# Mutating a nanobody against a bacterial T9SS type A sorting domain-containing protein

Target: MVWKRALSDFGITSVNQINDEIPSGFELKQNYPNPFNPSTSIQFSVQSSRYVSLKVYDVVGREIATLVNNELPAGSYKYDFDGSKLSSGIYFYRLISGSFSEIKKMALIK

Starting nanobody: QVQLQESGGGLVQAGGSLRLSCAASGSISSNDYIGWYRQAPGKQREFVAISVNGNTAYAGSVKGRFTISRDNAKNTVYLQMNSLEPEDTAVYYCNVFEDLRLYWGQGTQVTVSA

Structure prediction before any mutation:
């Protein structure tokens, strides 16, 4: 039996675990839909229980949102991102966990 | 690595038109994101227009007046600006996304006099 901790043990209420499977590695997926208006889903996976940072930036590198900034158990996750208060434009989201770091872009078209 | 150079800025009276060009050093035909942003003195750089896979979006303040386009054969991005207002005065920057990087031009000044 693979040991998994509930998200509530980490004080997390805004990110949702997709299933019980332990991913083969860390991954940051392209958001869907993309382009989006005004909401999109960002999915990622965590191979081992670890501190996770998922943040959104604008085109000049200003941090505009912190979506995840806490320890997560191994698993696959999604975060429903709401861009209703943002201008149309290109935004970036970056997942950092230990040595893993990936960044992707998303387009808000209202 | 892509280098971008904007041109076509200048001084224009309110109600006038300008067409900005953004020449790319390499092919942009594979780029699904192109955009224009602007920065007025003392303000943060702000969104003006984007084209994503042929879908366009504009800032509310420029919608109906500005048009983004591209000519892939010339590796050039355009911003047609009509019915200019003094509030459009800014340095205009183009950008493209390539190789997981966002590339910016050096900017071109647009000044709209009353």
């Amino acid at each position: 039996m693979v040991w998994k901790r509930a998200l509530s043990d980490f004080g997390i209420t805004s990110v949702n675990q997709i299933n019980d499977e332990i991913p083969s590695g860390f991954e940051l997926k392209q958001n869907y839909p993309n382009p989006f208006n005004p909401s999109t889903s960002i999915q990622f996976s965590v191979q081992s229980s670890r501190y996770v940072s998922l943040k959104v930036y604008d085109v000049v590198g200003r941090e505009i949102a912190t979506l995840v900034n806490n320890e997560l158990p191994a698993g696959s996750y999604k975060y429903d991102f709401d861009g209703s208060k943002l201008s149309s434009g290109i935004y970036f989201y970056r997942l950092i966990s230990g040595s893993f770091s990936e960044i992707k872009k998303m387009a808000l078209i209202k | 690595q892509v280098q971008l150079q904007e041109s076509g800025g200048g001084l224009v009276q309110a109600g006038g038109s300008l067409r900005l060009s953004c020449a790319a050093s390499g092919s942009i035909s594979s780029n699904d994101y192109i955009g224009w942003y602007r920065q007025a003195p003392g303000k943060q750089r702000e969104f003006v227009a984007i084209s994503v896979n042929g879908n366009t979006a504009y800032a509310g303040s420029v919608k109906g007046r500005f048009t983004i386009s591209r000519d892939n054969a010339k590796n050039t991005v355009y911003l047609q600006m009509n019915s200019l207002e003094p509030e459009d005065t800014a340095v205009y920057y183009c950008n493209v996304f390539e190789d997981l990087r966002l590339y910016w031009g050096q900017g071109t000044q647009v000044t709209v006099s009353a």

The site combines target strand residues, including Gly89, Ile90, Phe92, Lys105 and Ala107, with loop residues such as Asn34, Pro35, Val59 and Ile109. The nanobody covers this largely nonpolar surface with its three CDRs and part of its framework. Numbering is sequential along each chain, not by an antibody scheme.

All structures and binding effects here are model predictions, not experimental findings. Each mutant is built on and compared with the baseline, the best design so far.

## 1. N55Y and F97M

With N55Y and F97M present, the binder's predicted hold on the target stays about the same. In CDR2, Tyr55 packs on target Pro35, which asparagine only grazes. In CDR3, Met97 keeps the phenylalanine's contacts with target Phe92 and Lys105 and adds Ile90. The extra packing brings no clear benefit, and the baseline stands.

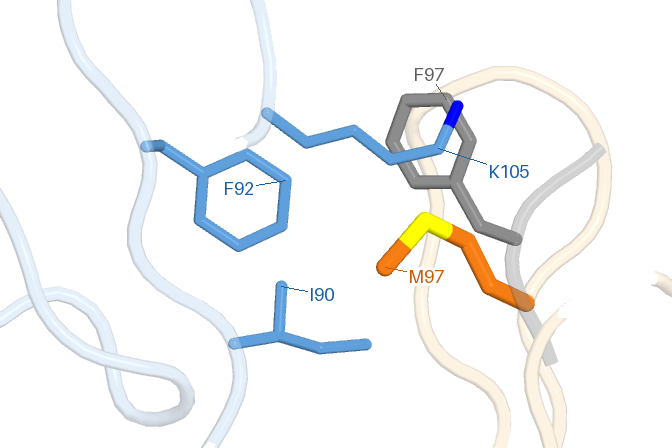
F97M beside target Ile90, Phe92 and Lys105, with the old side chain gray, the new one orange and the target blue. Only one of the repeated predictions is pictured each time, with dashes for its possible hydrogen bonds; some don't hold up in repeat predictions, and the text doesn't count them.

## 2. N55R and L100E

N55R with L100E is likely an improvement. Arg55 brushes target Pro35 and Ile109 just as asparagine does, and CDR3 position 100 has no steady contact as leucine or glutamate. The contacts do not explain the gain, and neither mutation can be credited alone. Both enter the baseline.

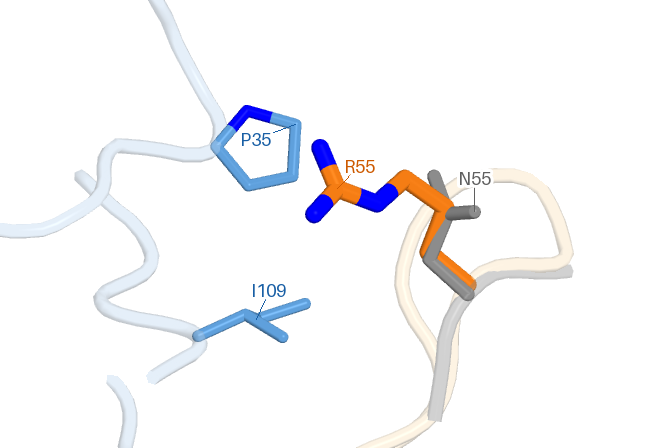
N55R near target Pro35 and Ile109.

## 3. A57S and L102F

The A57S, L102F mutant is predicted to bind more weakly than the baseline. CDR2 position 57 trades packing on target Ile109 for a hydrogen bond to Ser88. In CDR3, Phe102 adds target Ile90 to the leucine's partners, Val59 and Phe92, but framework Tyr37 loses its hydrogen bond to the Ile90 backbone. Those losses may outweigh the additions, and neither mutation is kept.

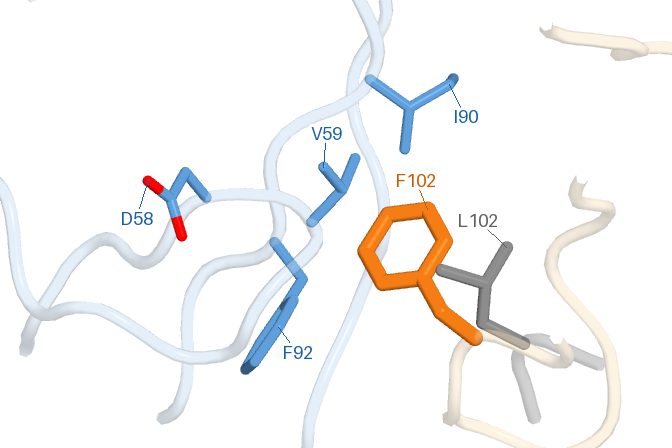
L102F among target Asp58, Val59, Ile90 and Phe92.

## 4. Y33L

In silico, Y33L should lower affinity. This CDR1 position packs on target Ile90 and Lys105 with either side chain. Elsewhere, binder Arg55 settles on target Pro35 and framework Gln44 leaves target Arg62. The contacts say little, but a flat ring may cover this surface better than branched leucine. Tyr33 stays.

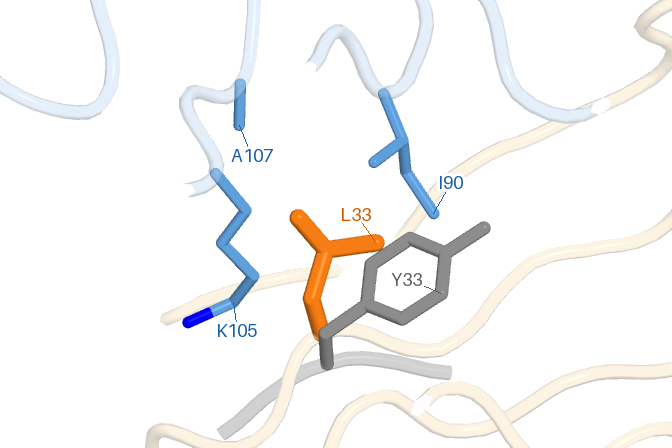
Y33L against target Ile90, Lys105 and Ala107.

## 5. V52W, F97Y and L102V

Given V52W, F97Y and L102V, the modelled grip loosens. Trp52 in CDR2 keeps target Pro35 but loses Ile109, Tyr97 packs like phenylalanine, and the shorter Val102 keeps target Phe92 but misses Val59. Binder Arg45 and Ile50 also lose target Val60 and Gly89, respectively. Poorer nonpolar packing is a plausible cause, though no single mutation can be blamed. All three are dropped.

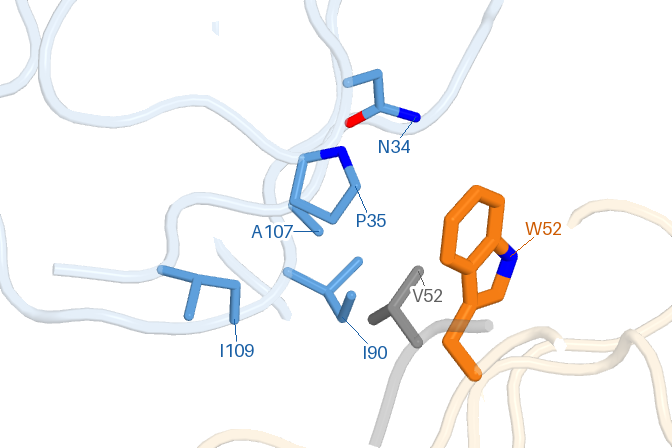
V52W near target Asn34, Pro35, Ile90, Ala107 and Ile109.

## 6. F97G

F97G is likely a step forward in binding. Glycine gives up the ring's packing on target Phe92 and scarcely reaches Lys105, but other binder residues engage. Tyr33 picks up target Met106, the Asp99 backbone hydrogen-bonds to target Lys105, and Glu100 packs on target Lys104. Removing the side chain may give CDR3 the room or flexibility to settle against this strand. Gly97 joins the baseline.

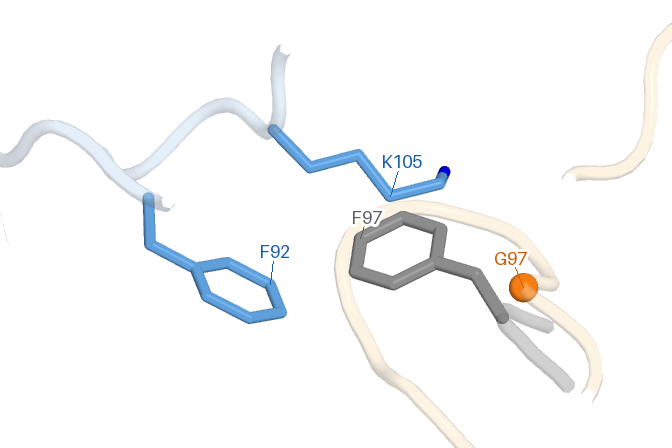
F97G beside target Phe92 and Lys105.

## 7. E98R

For the E98R mutant, computed binding is stronger than the baseline's. Both side chains at this CDR3 position only skim target Lys105, and the backbone hydrogen bond from binder Asp99 to that lysine disappears. Neither the contacts nor simple charge pairing accounts for the gain. Arg98 is carried forward.

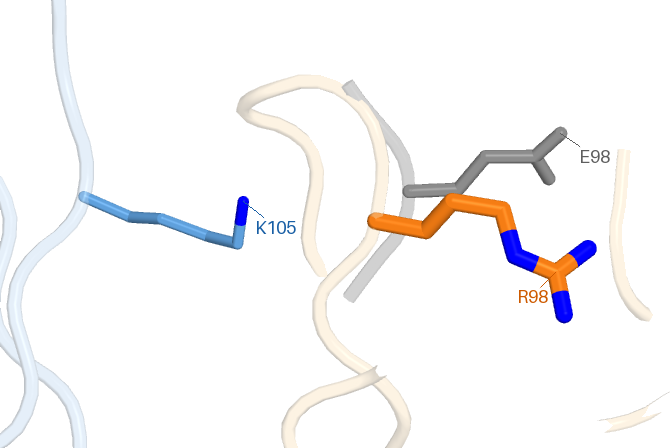
E98R near target Lys105.

## 8. G97E

By the prediction, G97E should lower affinity sharply. Unlike glycine, Glu97 packs on target Phe92 and Lys105 and forms a salt bridge with the lysine. However, binder Glu100 loses the hydrogen bond it makes to the Lys105 backbone in the baseline. The new side chain probably disturbs the seating of CDR3, costing more than the salt bridge returns. Gly97 stays.

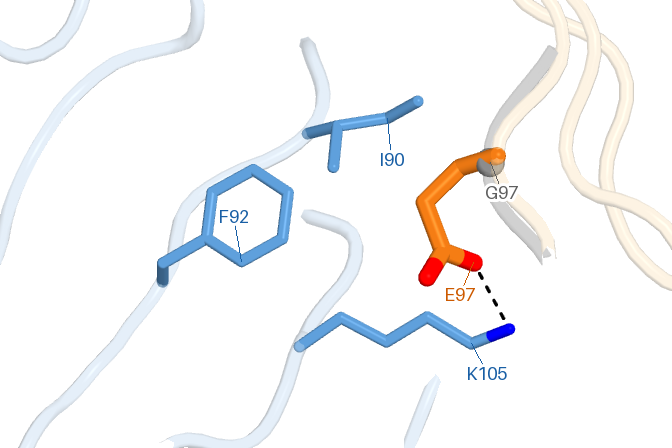
G97E beside target Ile90, Phe92 and Lys105.

## 9. N95S and G97R

Once N95S and G97R are in place, the predicted hold is far weaker. In the baseline, Asn95 of CDR3 lightly touches target Val59 and Ile90, while Gly97 lies near target Lys105. The mutant has no reliable pose, so its contacts cannot be read. Arginine could bring both crowding and charge repulsion, but the serine may also contribute. Both are discarded.

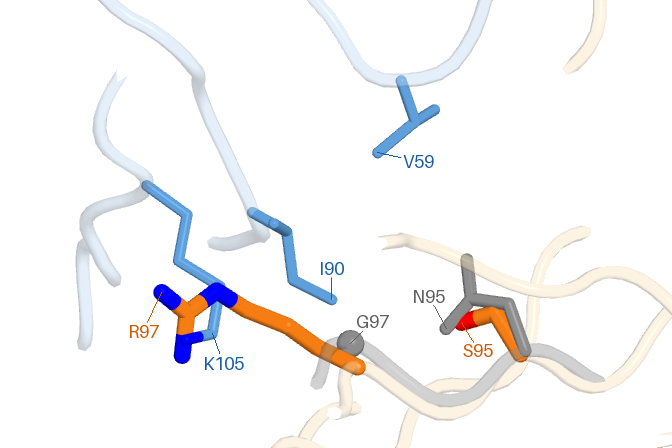
G97R and N95S laid onto the baseline pose, near target Val59, Ile90 and Lys105.

## 10. Y33W

Y33W is likely a wash. Tryptophan covers target Ile90, Lys105, Met106 and Ala107 as tyrosine does, and packs on Asn34 in place of a hydrogen bond. Either aromatic ring seems to suit this patch, and the baseline keeps tyrosine.

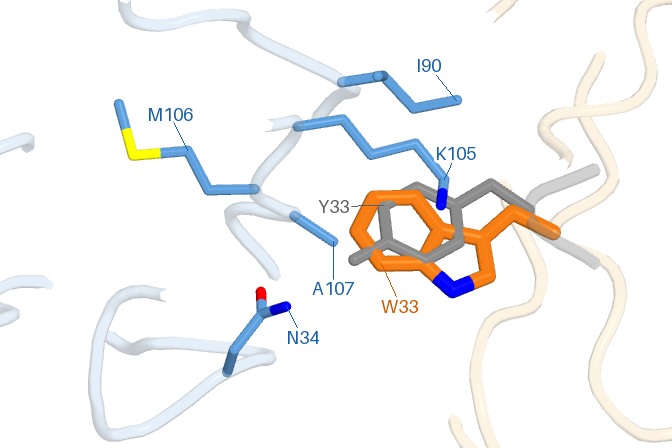
Y33W against target Asn34, Ile90, Lys105, Met106 and Ala107.

## 11. Y33E and I50S

The Y33E, I50S mutant is expected to bind far more weakly than the baseline. It gives up the broad packing of Tyr33 and, in CDR2, the contacts of Ile50 with target Gly89 and Ile109. No trustworthy pose emerges. Two polar replacements are presumably a poor match for this mostly hydrophobic surface, though their effects cannot be separated. Neither is kept.

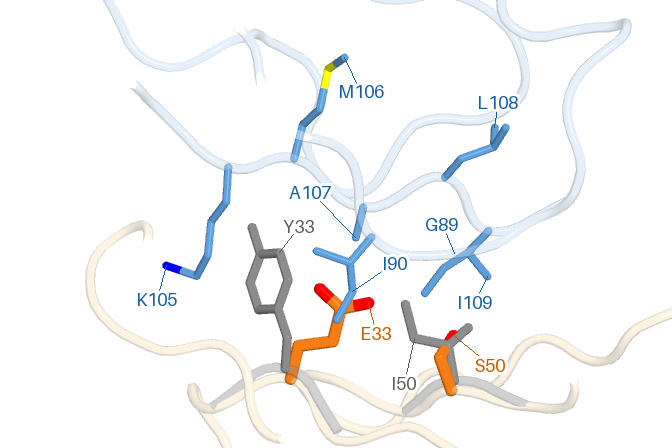
Y33E and I50S laid onto the baseline pose, near target Gly89, Ile90 and Lys105 through Ile109.

## 12. Y33W and G97Y

In silico, Y33W with G97Y should greatly reduce affinity. Trp33 packs as it does alone, and Tyr97 reaches target Phe92 and Lys105. Binder Glu100 loses both its packing on target Lys104 and its hydrogen bond to the Lys105 backbone. Since Y33W alone is neutral, Tyr97 is the likely cause, again apparently by unseating CDR3. The baseline is unchanged.

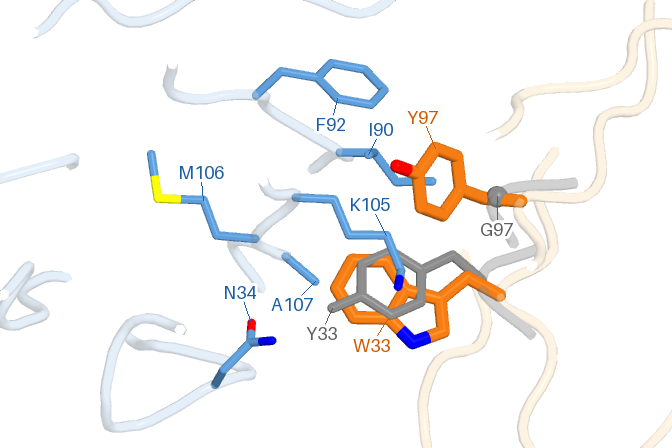
Y33W and G97Y among target Asn34, Ile90, Phe92 and Lys105 through Ala107.

## 13. V52R

With V52R present, the modelled hold loosens drastically. Val52 nestles against target Pro35, Ala107 and Ile109, whereas the arginine mutant cannot be placed with confidence. A long, charged side chain probably fits badly among these nonpolar residues. Valine stays.

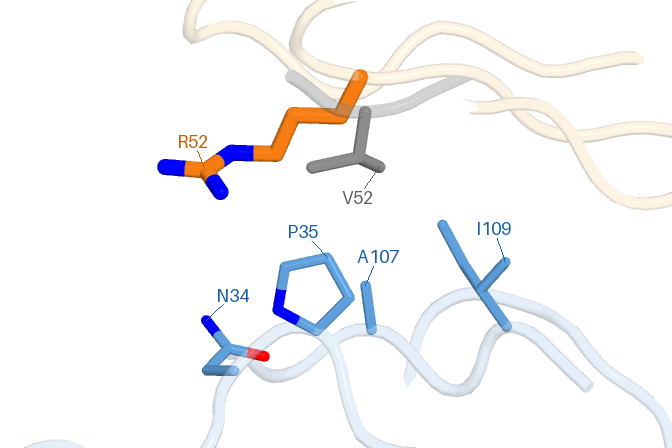
V52R laid onto the baseline pose, near target Asn34, Pro35, Ala107 and Ile109.

## 14. L102S

L102S is likely a major setback. Serine still touches target Phe92 but loses Val59. Framework Trp104 gains target Val60 as binder Arg45 lets go of it, and binder Glu100 leaves target Lys104. A small polar side chain seems unable to fill the hydrophobic space that leucine occupies, so Leu102 is retained.

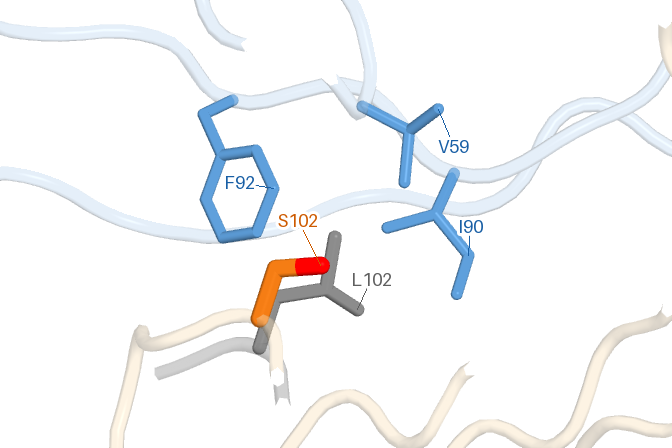
L102S beside target Val59, Ile90 and Phe92.

## 15. Y33W, A57Y and N95I

For the mutant combining Y33W, A57Y and N95I, predicted binding is stronger than the baseline's. Trp33 covers its usual patch, Tyr57 adds target Pro35 to the alanine's contact with Ile109, and Ile95 grazes target Ile90 but no longer Val59. Framework Phe47 gains target Ile109, while binder Ile50 loses Gly89 and Ile109 and binder Arg45 loses Val60.

The wider reach of Tyr57 and a more hydrophobic position 95 may both help, but neither is tested alone. All three mutations enter the baseline.

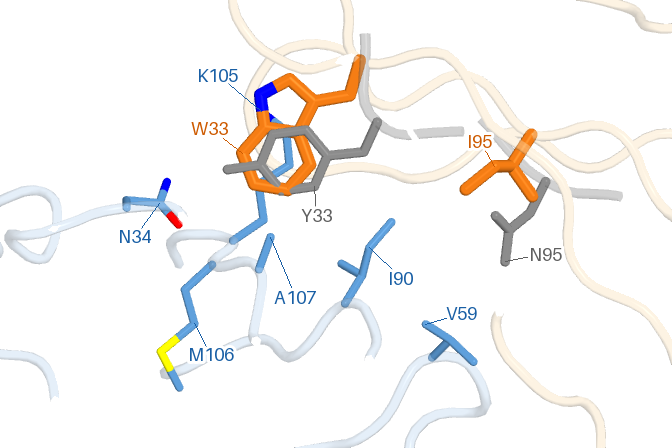
Y33W and N95I among target Asn34, Val59, Ile90 and Lys105 through Ala107.

## 16. L102I

By the prediction, L102I should leave affinity essentially unchanged. Leucine now packs on target Val59, Ile90 and Phe92, and isoleucine keeps the latter two. A hydrophobic side chain of the same size evidently suffices, even without Val59. Leu102 stays.

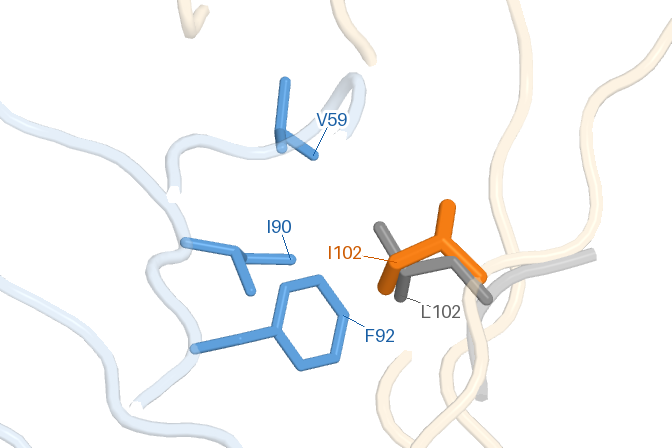
L102I beside target Val59, Ile90 and Phe92.

## The final design and what the target wants

Mutant 15 is the best design overall, carrying Y33W, N55R, A57Y, N95I, F97G, E98R and L100E. It is predicted to bind far better than the starting nanobody, with a confidently modelled interface.

Final nanobody: QVQLQESGGGLVQAGGSLRLSCAASGSISSNDWIGWYRQAPGKQREFVAISVNGRTYYAGSVKGRFTISRDNAKNTVYLQMNSLEPEDTAVYYCIVGRDERLYWGQGTQVTVSA

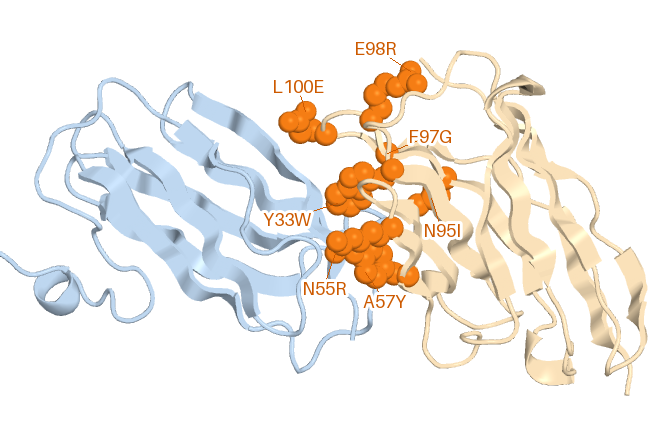
The final complex, with the target pale blue, the binder pale orange and side chains that differ from the start as orange spheres.

The predictions favor hydrophobic coverage centered on target Ile90. Binder position 33 wants tyrosine or tryptophan over that residue and Lys105 through Ala107. Position 102 wants leucine or isoleucine against target Ile90 and Phe92. In CDR2, the favored arrangement keeps Ile50 and Val52 nonpolar, with Tyr57 spanning target Pro35 and Ile109.

The framework shares the load, although its contacting residues are never varied. Tyr37 and Trp104 pack on target Val59, Phe47 covers Ser88, Gly89 and Ile109, and hydrogen bonds link Tyr37 to the Ile90 backbone and Gln44 to target Arg62.

In CDR3, the predictions favor glycine at 97, apparently so that Glu100 can lie against target Ile103 and Lys104. They also favor arginine at 98, for unclear reasons. They disfavor leucine at 33, arginine at 52, serine at 102, and polar residues at 33 and 50 together. Every tested mutant that restores a side chain at 97 fares far worse, even when it adds a salt bridge.